A methionine at the very start of the target, a tautomerase enzyme, lies within the site this antibody Fv is designed to cover. The site also includes an acidic helix, an arginine-rich stretch and the enzyme's tail.

Target sequence: MPLLQFETTLSLSDAEKTAFAERVTDLYTDEMATTAGHVAVSIRERGQADLHLGRAVDGPVLFLDAEIRRGRSFDRKRAFALATMAYVGETFDVPDENMKVVFTEHPGESMMGVDRVGGEWSGDERD

Starting design: VH: QITLKESGPTLVKPTQTLTLTCTVSGFSLTEFVVHWIRQPPGKALEWLGVITIRGLVFYNAAFMSRLTITKDNSKNQVVLTMNNMDPVDTATYYCARPYGDEDWLLYWGQGTLVTVSS VL: DIQMTQSPSSLSASVGDRVTITCKASQDIYDALAWYQQKPGKAPKLLIYDADSLQTGVPDRFSGSGYGTDFTFTISSLQPEDIATYFCQQTYDIPFTFGQGTKLEIK

Here is the predicted structure of the unmutated complex.
């Protein structure tokens, strides 16, 4: 049930945003060894003055707040973060210094969709 | 109804290659990952690996030199191949699927006992 | 790899007894622990996930607790049908290792 919230000073076309969402979904499912159907991606573009990172150099800035279910290991989170930053850096020329990733973890019961929590979830599991 | 079923040979000679097929029903291999686990008689469960929806595989390092996991999404099949079988590899082999995007395993196959003997 | 040390390896108890089984992880796994019941000739059955969450359809005499490295599984009043082997599994990191199991017998 991850929600991958990106904020960036990049200016992306609709086609680039679609490819971006598809690519980060693939990175998440690969590095977390999980399903894709519940991966949500949001992309919010900001003006140059709206995002600040103290160490940043000249160039675009990108932040990721990954809202994920708790209980995934540091090594899996690290692998996903590194793969995502590598993709962004290589594809959009965002300097390494200009990226930040934070994980915000939730109990599984706090992450829901209209198809019930976790897709395969039945009402009996919510006693 | 979600089901998994292991099939393949029950008797293998030392040094031979084991091939087991997990046939799934009630869900798509494009949407859910599948794990392989084995259990030697009277011993602990051993986690072997997981194949992701895109076909990337994470192996238990203890087995990865001789273990291959593949799948065919259109046939609803996940295939385990283990080379150079030894009598210590005698075990019941299970395929299993987690609940949703969790890592704990809710849906298990019945298992298939593979005996390795000369 | 995260090692799961389960104790005791076997246990004999009477119907109605309180039974306690423990698992210890070799590193912090937070609440990423599951408990399974396995009867002879059968696949494991999930009883508890996330250390303390009871799976649907599992009797409430089964419970789990713990966080970090030390985890406890309890049967509050042992029933004859609870004869089985019980396993913990950490679900924190690959490989998702299991405890060696606890064989439970009725006196």
């Amino acid at each position: 049930m991850p929600l991958l919230q990106f904020e960036t000073t990049l200016s992306l076309s609709d086609a680039e945003k679609t490819a971006f969402a598809e690519r980060v979904t693939d990175l998440y499912t690969d590095e977390m060894a999980t399903t894709a159907g519940h991966v949500a991606v949001s992309i919010r573009e900001r003006g140059q003055a709206d995002l600040h990172l103290g160490r940043a150099v000249d160039g675009p800035v990108l932040f990721l707040d990954a809202e994920i279910r708790r209980g995934r290991s540091f090594d899996r989170k690290r692998a996903f973060a590194l793969a995502t930053m590598a993709y962004v850096g290589e594809t959009f020329d965002v300097p390494d210094e200009n990226m930040k990733v934070v994980f915000t973890e939730h109990p599984g019961e706090s992450m829901m969709g209209v198809d019930r929590v976790g897709g395969e979830w039945s009402g009996d599991e919510r006693d | 109804q979600i089901t998994l079923k292991e099939s393949g040979p029950t008797l293998v000679k030392p040094t031979q290659t084991l091939t087991l097929t997990c046939t799934v029903s009630g869900f798509s291999l494009t949407e859910f990952v599948v794990h392989w686990i084995r259990q030697p008689p009277g011993k602990a469960l051993e986690w072997l690996g997981v194949i992701t929806i895109r076909g990337l595989v994470f192996y238990n390092a203890a087995f990865m030199s001789r273990l291959t996991i593949t799948k065919d999404n259109s046939k609803n099949q996940v295939v385990l191949t283990m080379n150079n079988m030894d009598p210590v590899d005698t075990a019941t082999y299970y395929c299993a699927r987690p609940y949703g995007d969790e890592d704990w395993l809710l849906y298990w196959g019945q298992g298939t006992l593979v005996t390795v003997s000369s | 790899d995260i090692q799961m040390t389960q104790s005791p390896s076997s246990l004999s108890a009477s119907v109605g007894d309180r039974v306690t089984i423990t698992c210890k992880a070799s590193q912090d796994i937070y609440d990423a622990l599951a408990w399974y019941q396995q009867k002879p000739g059968k696949a494991p059955k999930l009883l508890i996930y996330d250390a303390d969450s009871l799976q649907t359809g599992v009797p409430d005499r089964f419970s789990g607790s713990g966080y970090g490295t030390d985890f406890t599984f309890t049967i509050s009043s042992l029933q004859p049908e609870d004869i089985a082997t019980y396993f913990c599994q950490q679900t924190y990191d690959i490989p998702f290792t299991f405890g060696q199991g606890t064989k439970l017998e009725i006196k």

All structures and binding outcomes described here are computational predictions rather than measurements. Residues are numbered sequentially along each chain, without an antibody numbering scheme. Each mutant is compared with the working design, the best so far, which is initially the starting design.

What happens with heavy-chain Thr52→Ser + light-chain Asp31→Trp? The threonine, in CDR-H2, rests against target Ala33, and the aspartate, in CDR-L1, forms a salt bridge with target Arg70.

Result: The mutant ranks worse and is set aside. Its position on the target is uncertain. Losing either a packing methyl group or a charge pair could explain the decline.

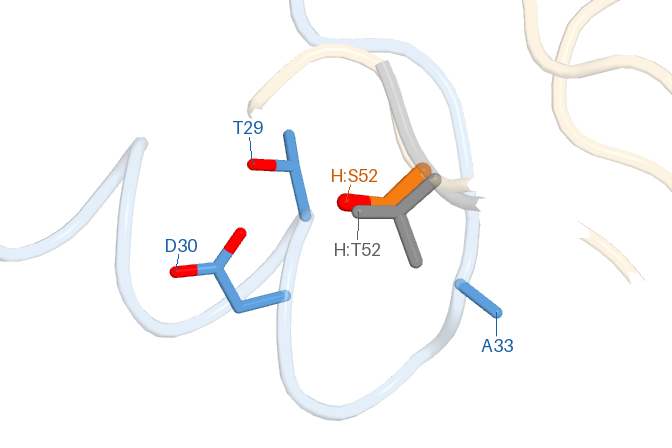
Heavy-chain Thr52→Ser near target Thr29, Asp30 and Ala33, with the old side chain gray, the new one orange and target residues blue. Each close-up shows one of several predicted models, with close polar atoms joined by dashes; the text counts only contacts that most of the models share.

How does light-chain Tyr92→Thr + Phe96→Val fare in CDR-L3? The tyrosine lies along target Gly71, Arg72 and Ser73, with hydrogen bonds to Ser73, Phe74 and Arg76. The phenylalanine leans on target Arg76.

Result: The predicted effect is negative, and the working design stays. No reliable complex emerges, but two small, branched side chains probably cover this stretch less well than the rings.

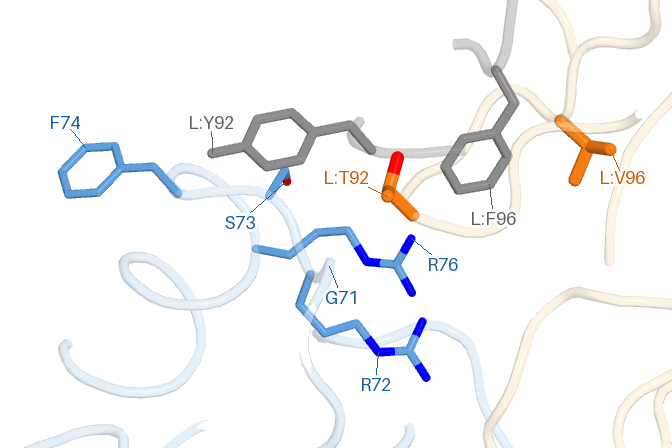
Light-chain Tyr92→Thr + Phe96→Val beside target Gly71, Arg72, Ser73, Phe74 and Arg76.

What does heavy-chain Val50→Trp + Ile53→Lys do in CDR-H2? The valine just grazes target Ala33, while the isoleucine sits against target Thr29 and Ala36.

Result: The calculation disfavors the pair, so it is dropped. The new contacts cannot be assigned. Tryptophan may be too bulky here, or lysine may bring a charge to a patch with no partner for it.

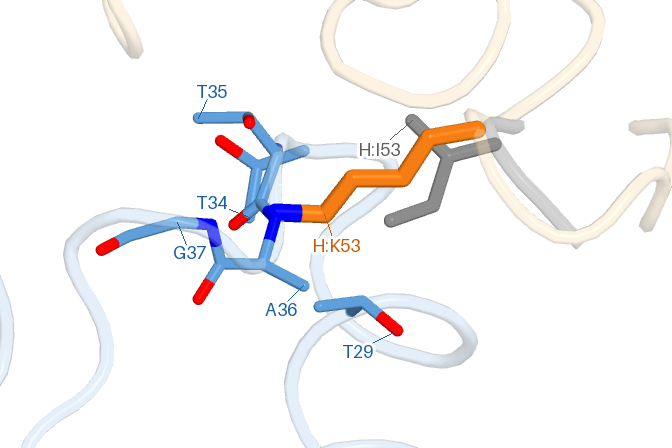
Heavy-chain Ile53→Lys, overlaid on the working design's pose, near target Thr29, Thr35 and Ala36.

What about heavy-chain Thr52→Leu alone, replacing the threonine that meets target Ala33?

Result: Leucine ranks worse, with no dependable structure, and threonine stays. The position seems to suit a compact side chain with both a methyl and a hydroxyl, a reading that also fits the serine mutant.

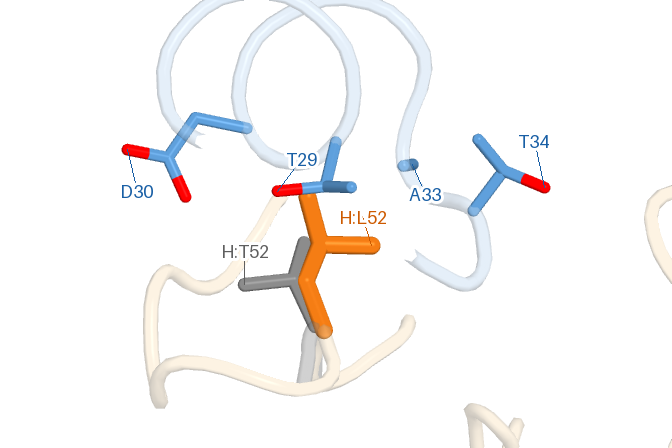
Heavy-chain Thr52→Leu, overlaid on the working design's pose, near target Asp30, Ala33 and Thr34.

How does heavy-chain Arg54→Lys + light-chain Thr56→Lys compare? The CDR-H2 arginine lies against target Asp26 and Asp30 and forms salt bridges with both. The CDR-L2 threonine has no consistent contact.

Result: This combination is computed to be unfavorable and is not kept. Its geometry is unresolved. Lysine preserves the charge of arginine but may span the aspartates less well than a broad guanidinium group; the light-chain mutation could also contribute.

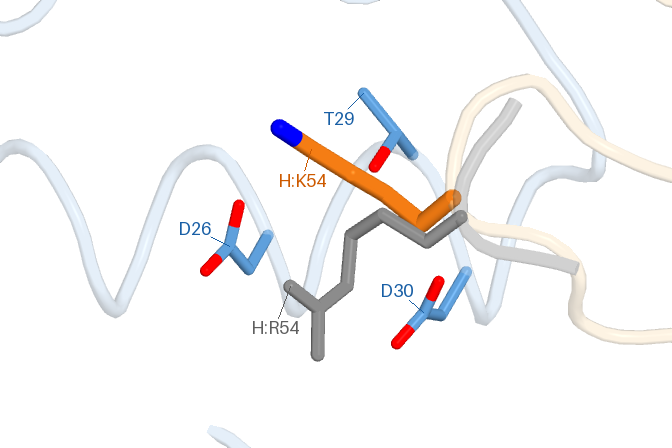
Heavy-chain Arg54→Lys, overlaid on the working design's pose, near target Asp26, Thr29 and Asp30.

What follows from heavy-chain Tyr99→Leu + light-chain Tyr92→Asn? The first tyrosine, in CDR-H3, contacts Trp121 and Glu125 in the target's tail. The second covers target Gly71 through Ser73 and hydrogen-bonds along that stretch.

Result: The mutant ranks worse, and both tyrosines remain. The model cannot place it reliably. Each mutation removes a broad ring, so lost packing at either patch is plausible.

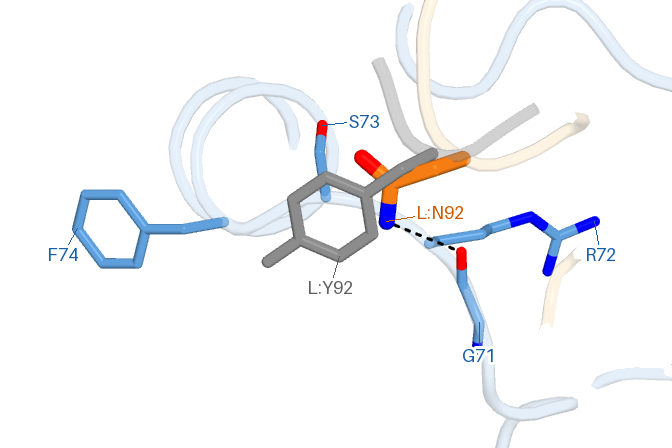
Light-chain Tyr92→Asn beside target Gly71, Arg72, Ser73 and Phe74.

What is the effect of heavy-chain Glu102→Trp + Leu106→Arg in CDR-H3? The glutamate touches target Arg69 and pairs with its charge, whereas the leucine makes no lasting contact.

Result: The predicted effect is negative, leaving the working design unchanged. No clear arrangement is obtained. Removing an acid and adding a base makes the loop more positive, which probably suits the target's arginines poorly.

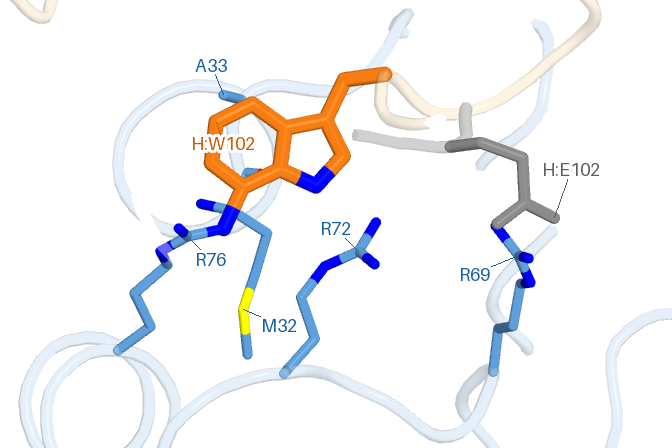
Heavy-chain Glu102→Trp near target Arg69, Arg72 and Arg76.

Where does heavy-chain Phe32→Tyr + Tyr99→Glu rank? The CDR-H1 phenylalanine brushes target Thr35, and the tyrosine being replaced rests on target Trp121 and Glu125.

Result: It ranks worse and is discarded. Its contacts are uncertain, but glutamate gives up the ring and may be repelled by the acidic tail. The added hydroxyl in CDR-H1 cannot be judged separately.

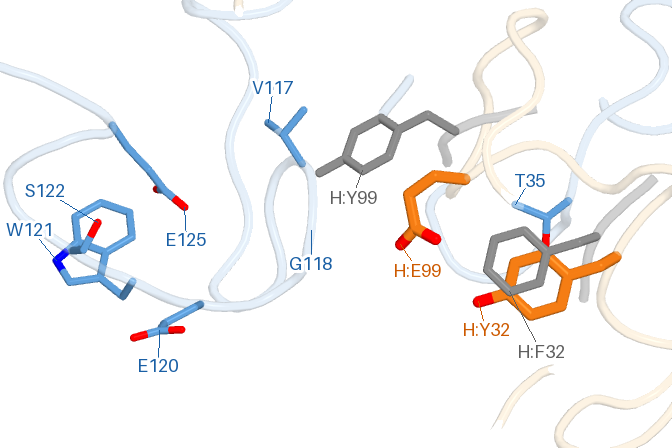
Heavy-chain Phe32→Tyr + Tyr99→Glu near target Thr35, Trp121 and Glu125.

What comes of heavy-chain Glu31→Lys + Tyr99→Asp? The CDR-H1 glutamate hydrogen-bonds through its backbone to target Thr35, while the tyrosine meets target Trp121 and Glu125.

Result: The pair is disfavored by the calculation and goes no further. A trustworthy structure is lacking. Leucine, glutamate and aspartate at heavy-chain position 99 all appear in poorer mutants, suggesting that the ring matters, although each comes with a second mutation.

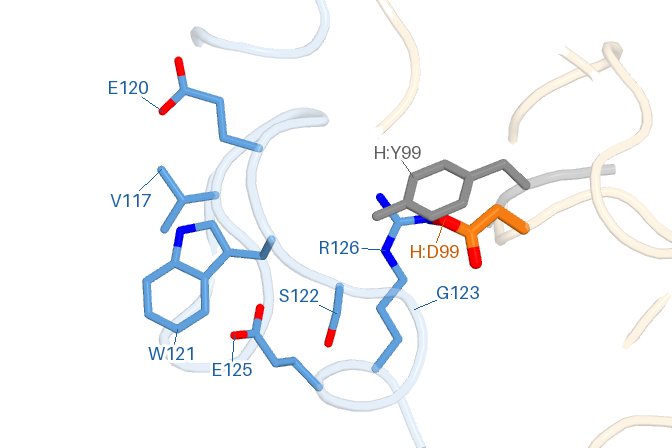
Heavy-chain Tyr99→Asp near target Glu120, Trp121, Glu125 and Arg126.

How does the design respond to heavy-chain Val33→Tyr + light-chain Thr91→Val? The CDR-H1 valine fits against target Thr34. The CDR-L3 threonine lightly touches target Gly71 and Arg76.

Result: The change is computed to be unfavorable and is left behind. With the placement in doubt, crowding by the large tyrosine is one possible cause, and loss of the threonine hydroxyl is another.

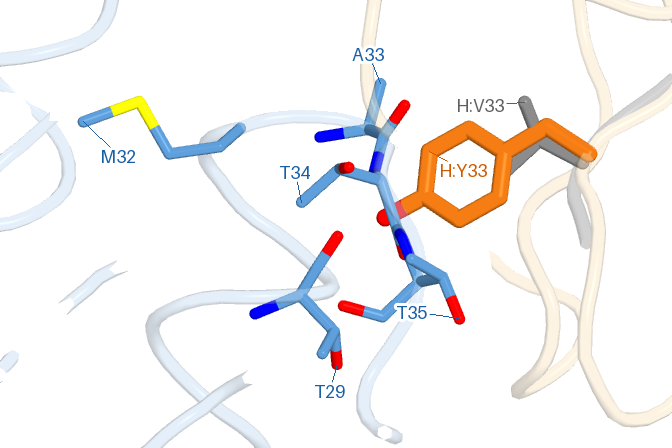
Heavy-chain Val33→Tyr, overlaid on the working design's pose, near target Ala33, Thr34 and Thr35.

What does heavy-chain Leu56→Lys do by itself? This CDR-H2 leucine lies against target Asp30.

Result: The mutant ranks better and becomes the working design. Lysine keeps the contact with target Asp30 and adds a salt bridge to target Glu31. Its hydrocarbon stem apparently stands in for leucine, while its charged tip complements the acidic helix.

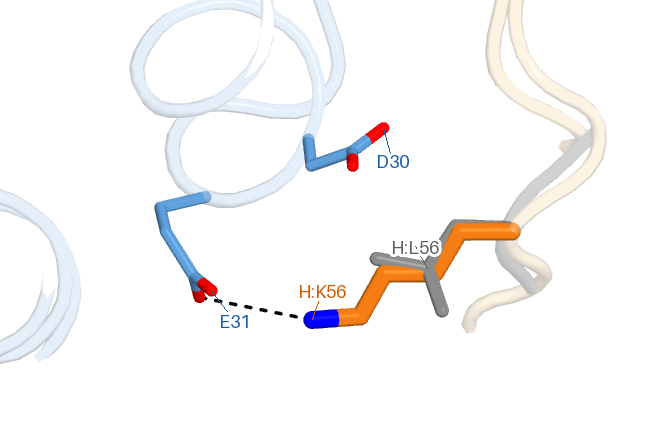
Heavy-chain Leu56→Lys beside target Asp30 and Glu31.

What happens with heavy-chain Lys56→Glu + Leu106→Val? The lysine touches target Asp30 and pairs with target Glu31; the leucine has no regular partner on the target.

Result: The predicted effect is strongly negative, so neither mutation is kept. The complex is poorly defined. Charge reversal probably turns attraction to the helix into repulsion, consistent with the gain from lysine, though the valine may share responsibility.

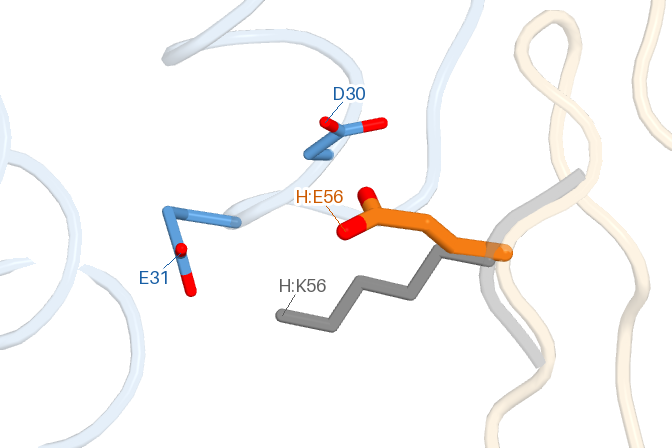
Heavy-chain Lys56→Glu, overlaid on the working design's pose, beside target Asp30 and Glu31.

How does heavy-chain Phe32→Gln + light-chain Phe96→Asp fare? In the working design, the heavy-chain ring now rests on target Glu125 and the light-chain ring on target Arg76.

Result: The calculation favors this mutant, and both mutations carry forward. Glutamine settles against target Thr35, while aspartate makes no persistent contact. Heavy-chain Val33, Thr52 and Ile53 gain packing with target Ala33, Asp30 and Thr35, respectively, and heavy-chain Glu31 loses its backbone hydrogen bond to target Thr35. A closer heavy-chain fit may help, as may negative charge near the target's arginines, but neither mutation can be credited alone.

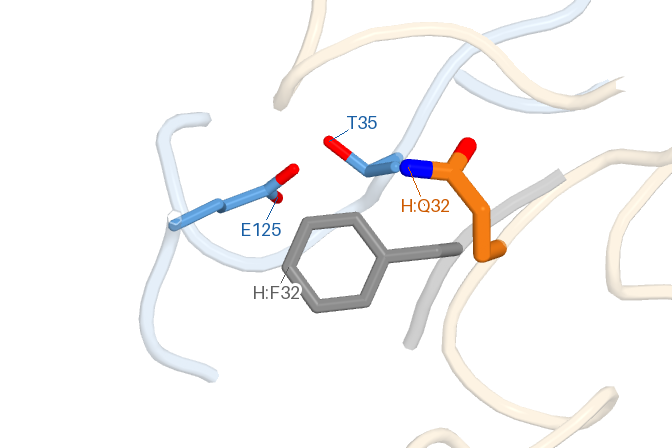
Heavy-chain Phe32→Gln with target Thr35 and Glu125.

What follows from light-chain Thr56→Tyr + Tyr92→Leu? The threonine now hydrogen-bonds to the backbone of target Trp121 and touches Ser122. The existing tyrosine covers target Gly71, Arg72 and Ser73, sharing a backbone hydrogen bond with Ser73.

Result: This mutant ranks far worse and is dropped. The new tyrosine meets target Ser122 and Gly123, but leucine reaches only target Gly71. Heavy-chain Asp101 loses backbone hydrogen bonds to target Thr34 and Arg72, and heavy-chain Asp103 loses its salt bridge to target Arg76. Light-chain Tyr30 and Tyr67 pick up target Arg70, while light-chain Asp31 approaches the like charge of target Glu109. Together, the mutations seem to shift the antibody at the expense of CDR-H3.

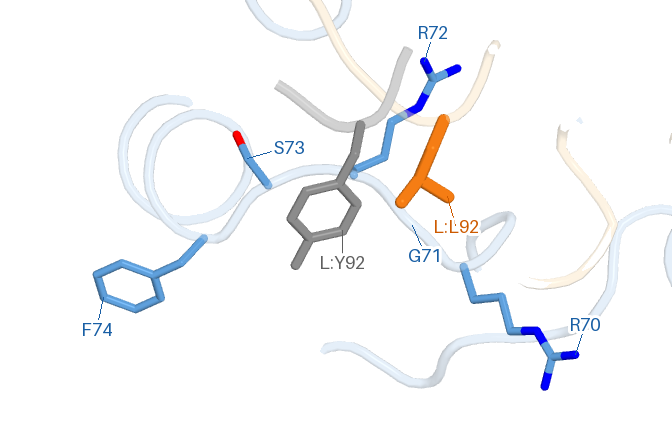
Light-chain Tyr92→Leu beside target Arg70 through Phe74.

Where does heavy-chain Phe58→Arg + Asp103→Gly rank? The CDR-H2 phenylalanine contacts target Asp30, Glu31 and Ala33. The CDR-H3 aspartate now forms salt bridges with target Arg69, Arg72 and Arg76.

Result: It is computed to be highly unfavorable, and the working design stands. There is no credible structure to inspect. Glycine removes an acid from an arginine cluster and may loosen the loop, a likely cost, although the new arginine's role is unknown.

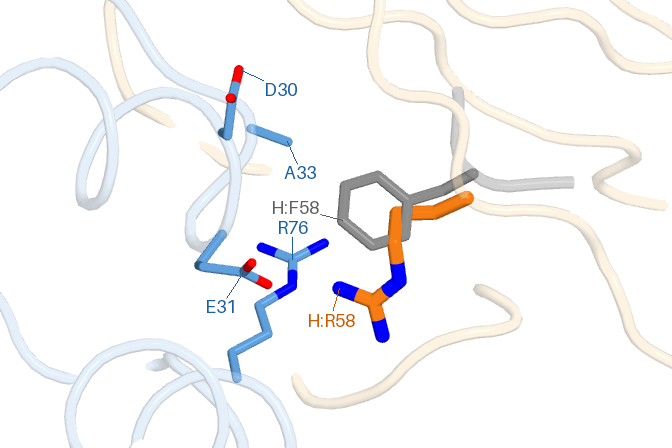
Heavy-chain Phe58→Arg near target Asp30, Glu31, Ala33 and Arg76.

What comes of heavy-chain Phe58→His + light-chain Tyr30→Val? The phenylalanine lies over target Asp30, Glu31 and Ala33, while the CDR-L1 tyrosine has no stable contact.

Result: The predicted effect is positive, and both mutations join the working design. Histidine hydrogen-bonds to the backbone of target Asp30, and valine rests against target Arg70. Heavy-chain Val50 gains packing with target Ala33, while light-chain Thr56 loses its hydrogen bond to target Trp121. A smaller, polar ring may suit the helix end, though the valine contact could equally account for the gain.

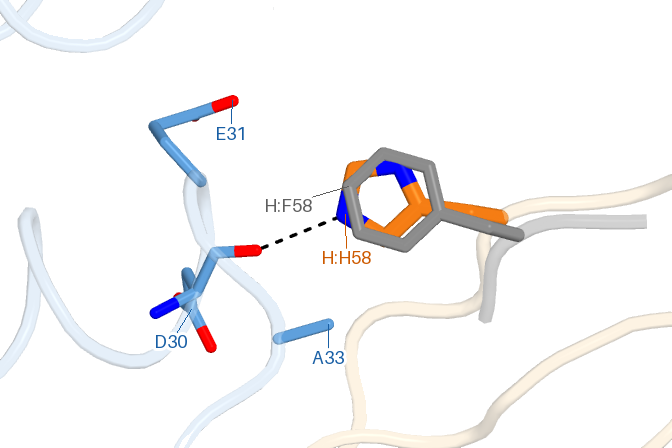
Heavy-chain Phe58→His near target Asp30, Glu31 and Ala33.

What is the effect of light-chain Thr91→Gln + Asp93→His in CDR-L3? The threonine's backbone hydrogen-bonds to target Arg76. The aspartate touches and hydrogen-bonds to target Ser73, close to the like charge of target Asp75.

Result: The calculation strongly disfavors the pair, which is not kept. Glutamine only skims target Gly71 through Ser73, and histidine meets target Phe74. Light-chain Tyr92 gains backbone hydrogen bonds with target Ser73 and Phe74 but loses its packing against Gly71 and Arg72. Light-chain Val30 leaves target Arg70, while heavy-chain Asp103 gains packing with target Arg72. The disrupted light-chain fit probably outweighs any relief of charge repulsion.

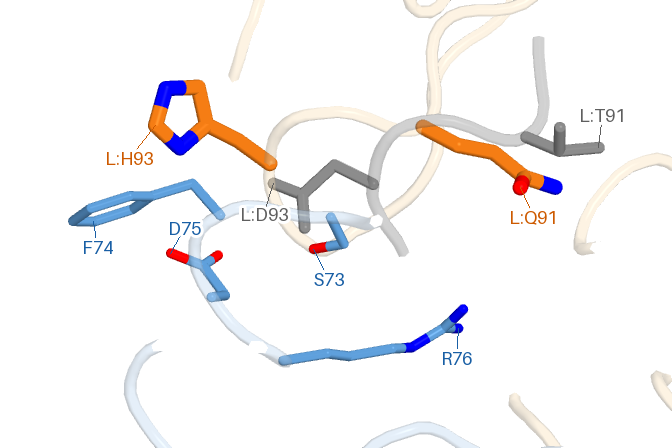
Light-chain Thr91→Gln + Asp93→His near target Ser73, Phe74, Asp75 and Arg76.

The best design overall carries heavy-chain Phe32→Gln + Leu56→Lys + Phe58→His and light-chain Tyr30→Val + Phe96→Asp. It ranks far better than the start, and its interface is predicted with confidence.

Final design: VH: QITLKESGPTLVKPTQTLTLTCTVSGFSLTEQVVHWIRQPPGKALEWLGVITIRGKVHYNAAFMSRLTITKDNSKNQVVLTMNNMDPVDTATYYCARPYGDEDWLLYWGQGTLVTVSS VL: DIQMTQSPSSLSASVGDRVTITCKASQDIVDALAWYQQKPGKAPKLLIYDADSLQTGVPDRFSGSGYGTDFTFTISSLQPEDIATYFCQQTYDIPDTFGQGTKLEIK

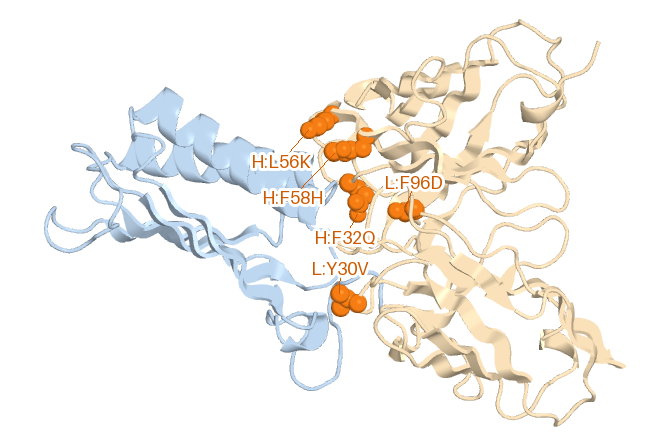
The whole final complex, with the target pale blue, the antibody pale orange and side chains that differ from the start as orange spheres.

Against this target, the predictions favor matching charge patch by patch. The helix bearing target Asp26, Asp30 and Glu31 suits positive side chains, supplied by heavy-chain Arg54 and Lys56; that lysine is the only gain traced to a single mutation. The target's arginines suit acids: heavy-chain Glu102 pairs with Arg69 and Arg116, heavy-chain Asp103 with Arg72 and Arg76, and light-chain Asp31 and Asp50 with Arg70 and Arg69, respectively. Heavy-chain Asp101, never varied, hydrogen-bonds to the backbone of target Met1.

For shape, the predictions favor rings at light-chain Tyr92, over target Gly71 through Ser73, and at heavy-chain Tyr99, against the tail. Compact, branched residues at heavy-chain positions 33, 50, 52 and 53 fit target Ala33 through Thr35. Polar heavy-chain Gln32 and His58 are supported only alongside their companions, light-chain Asp96 and Val30.

Although mostly drawn from paired mutations, the rankings argue against adding bulk near target Ala33 and Thr34, placing acids opposite the acidic helix or tail, removing acids from the arginine patch, and disturbing the fit of light-chain positions 91 to 93.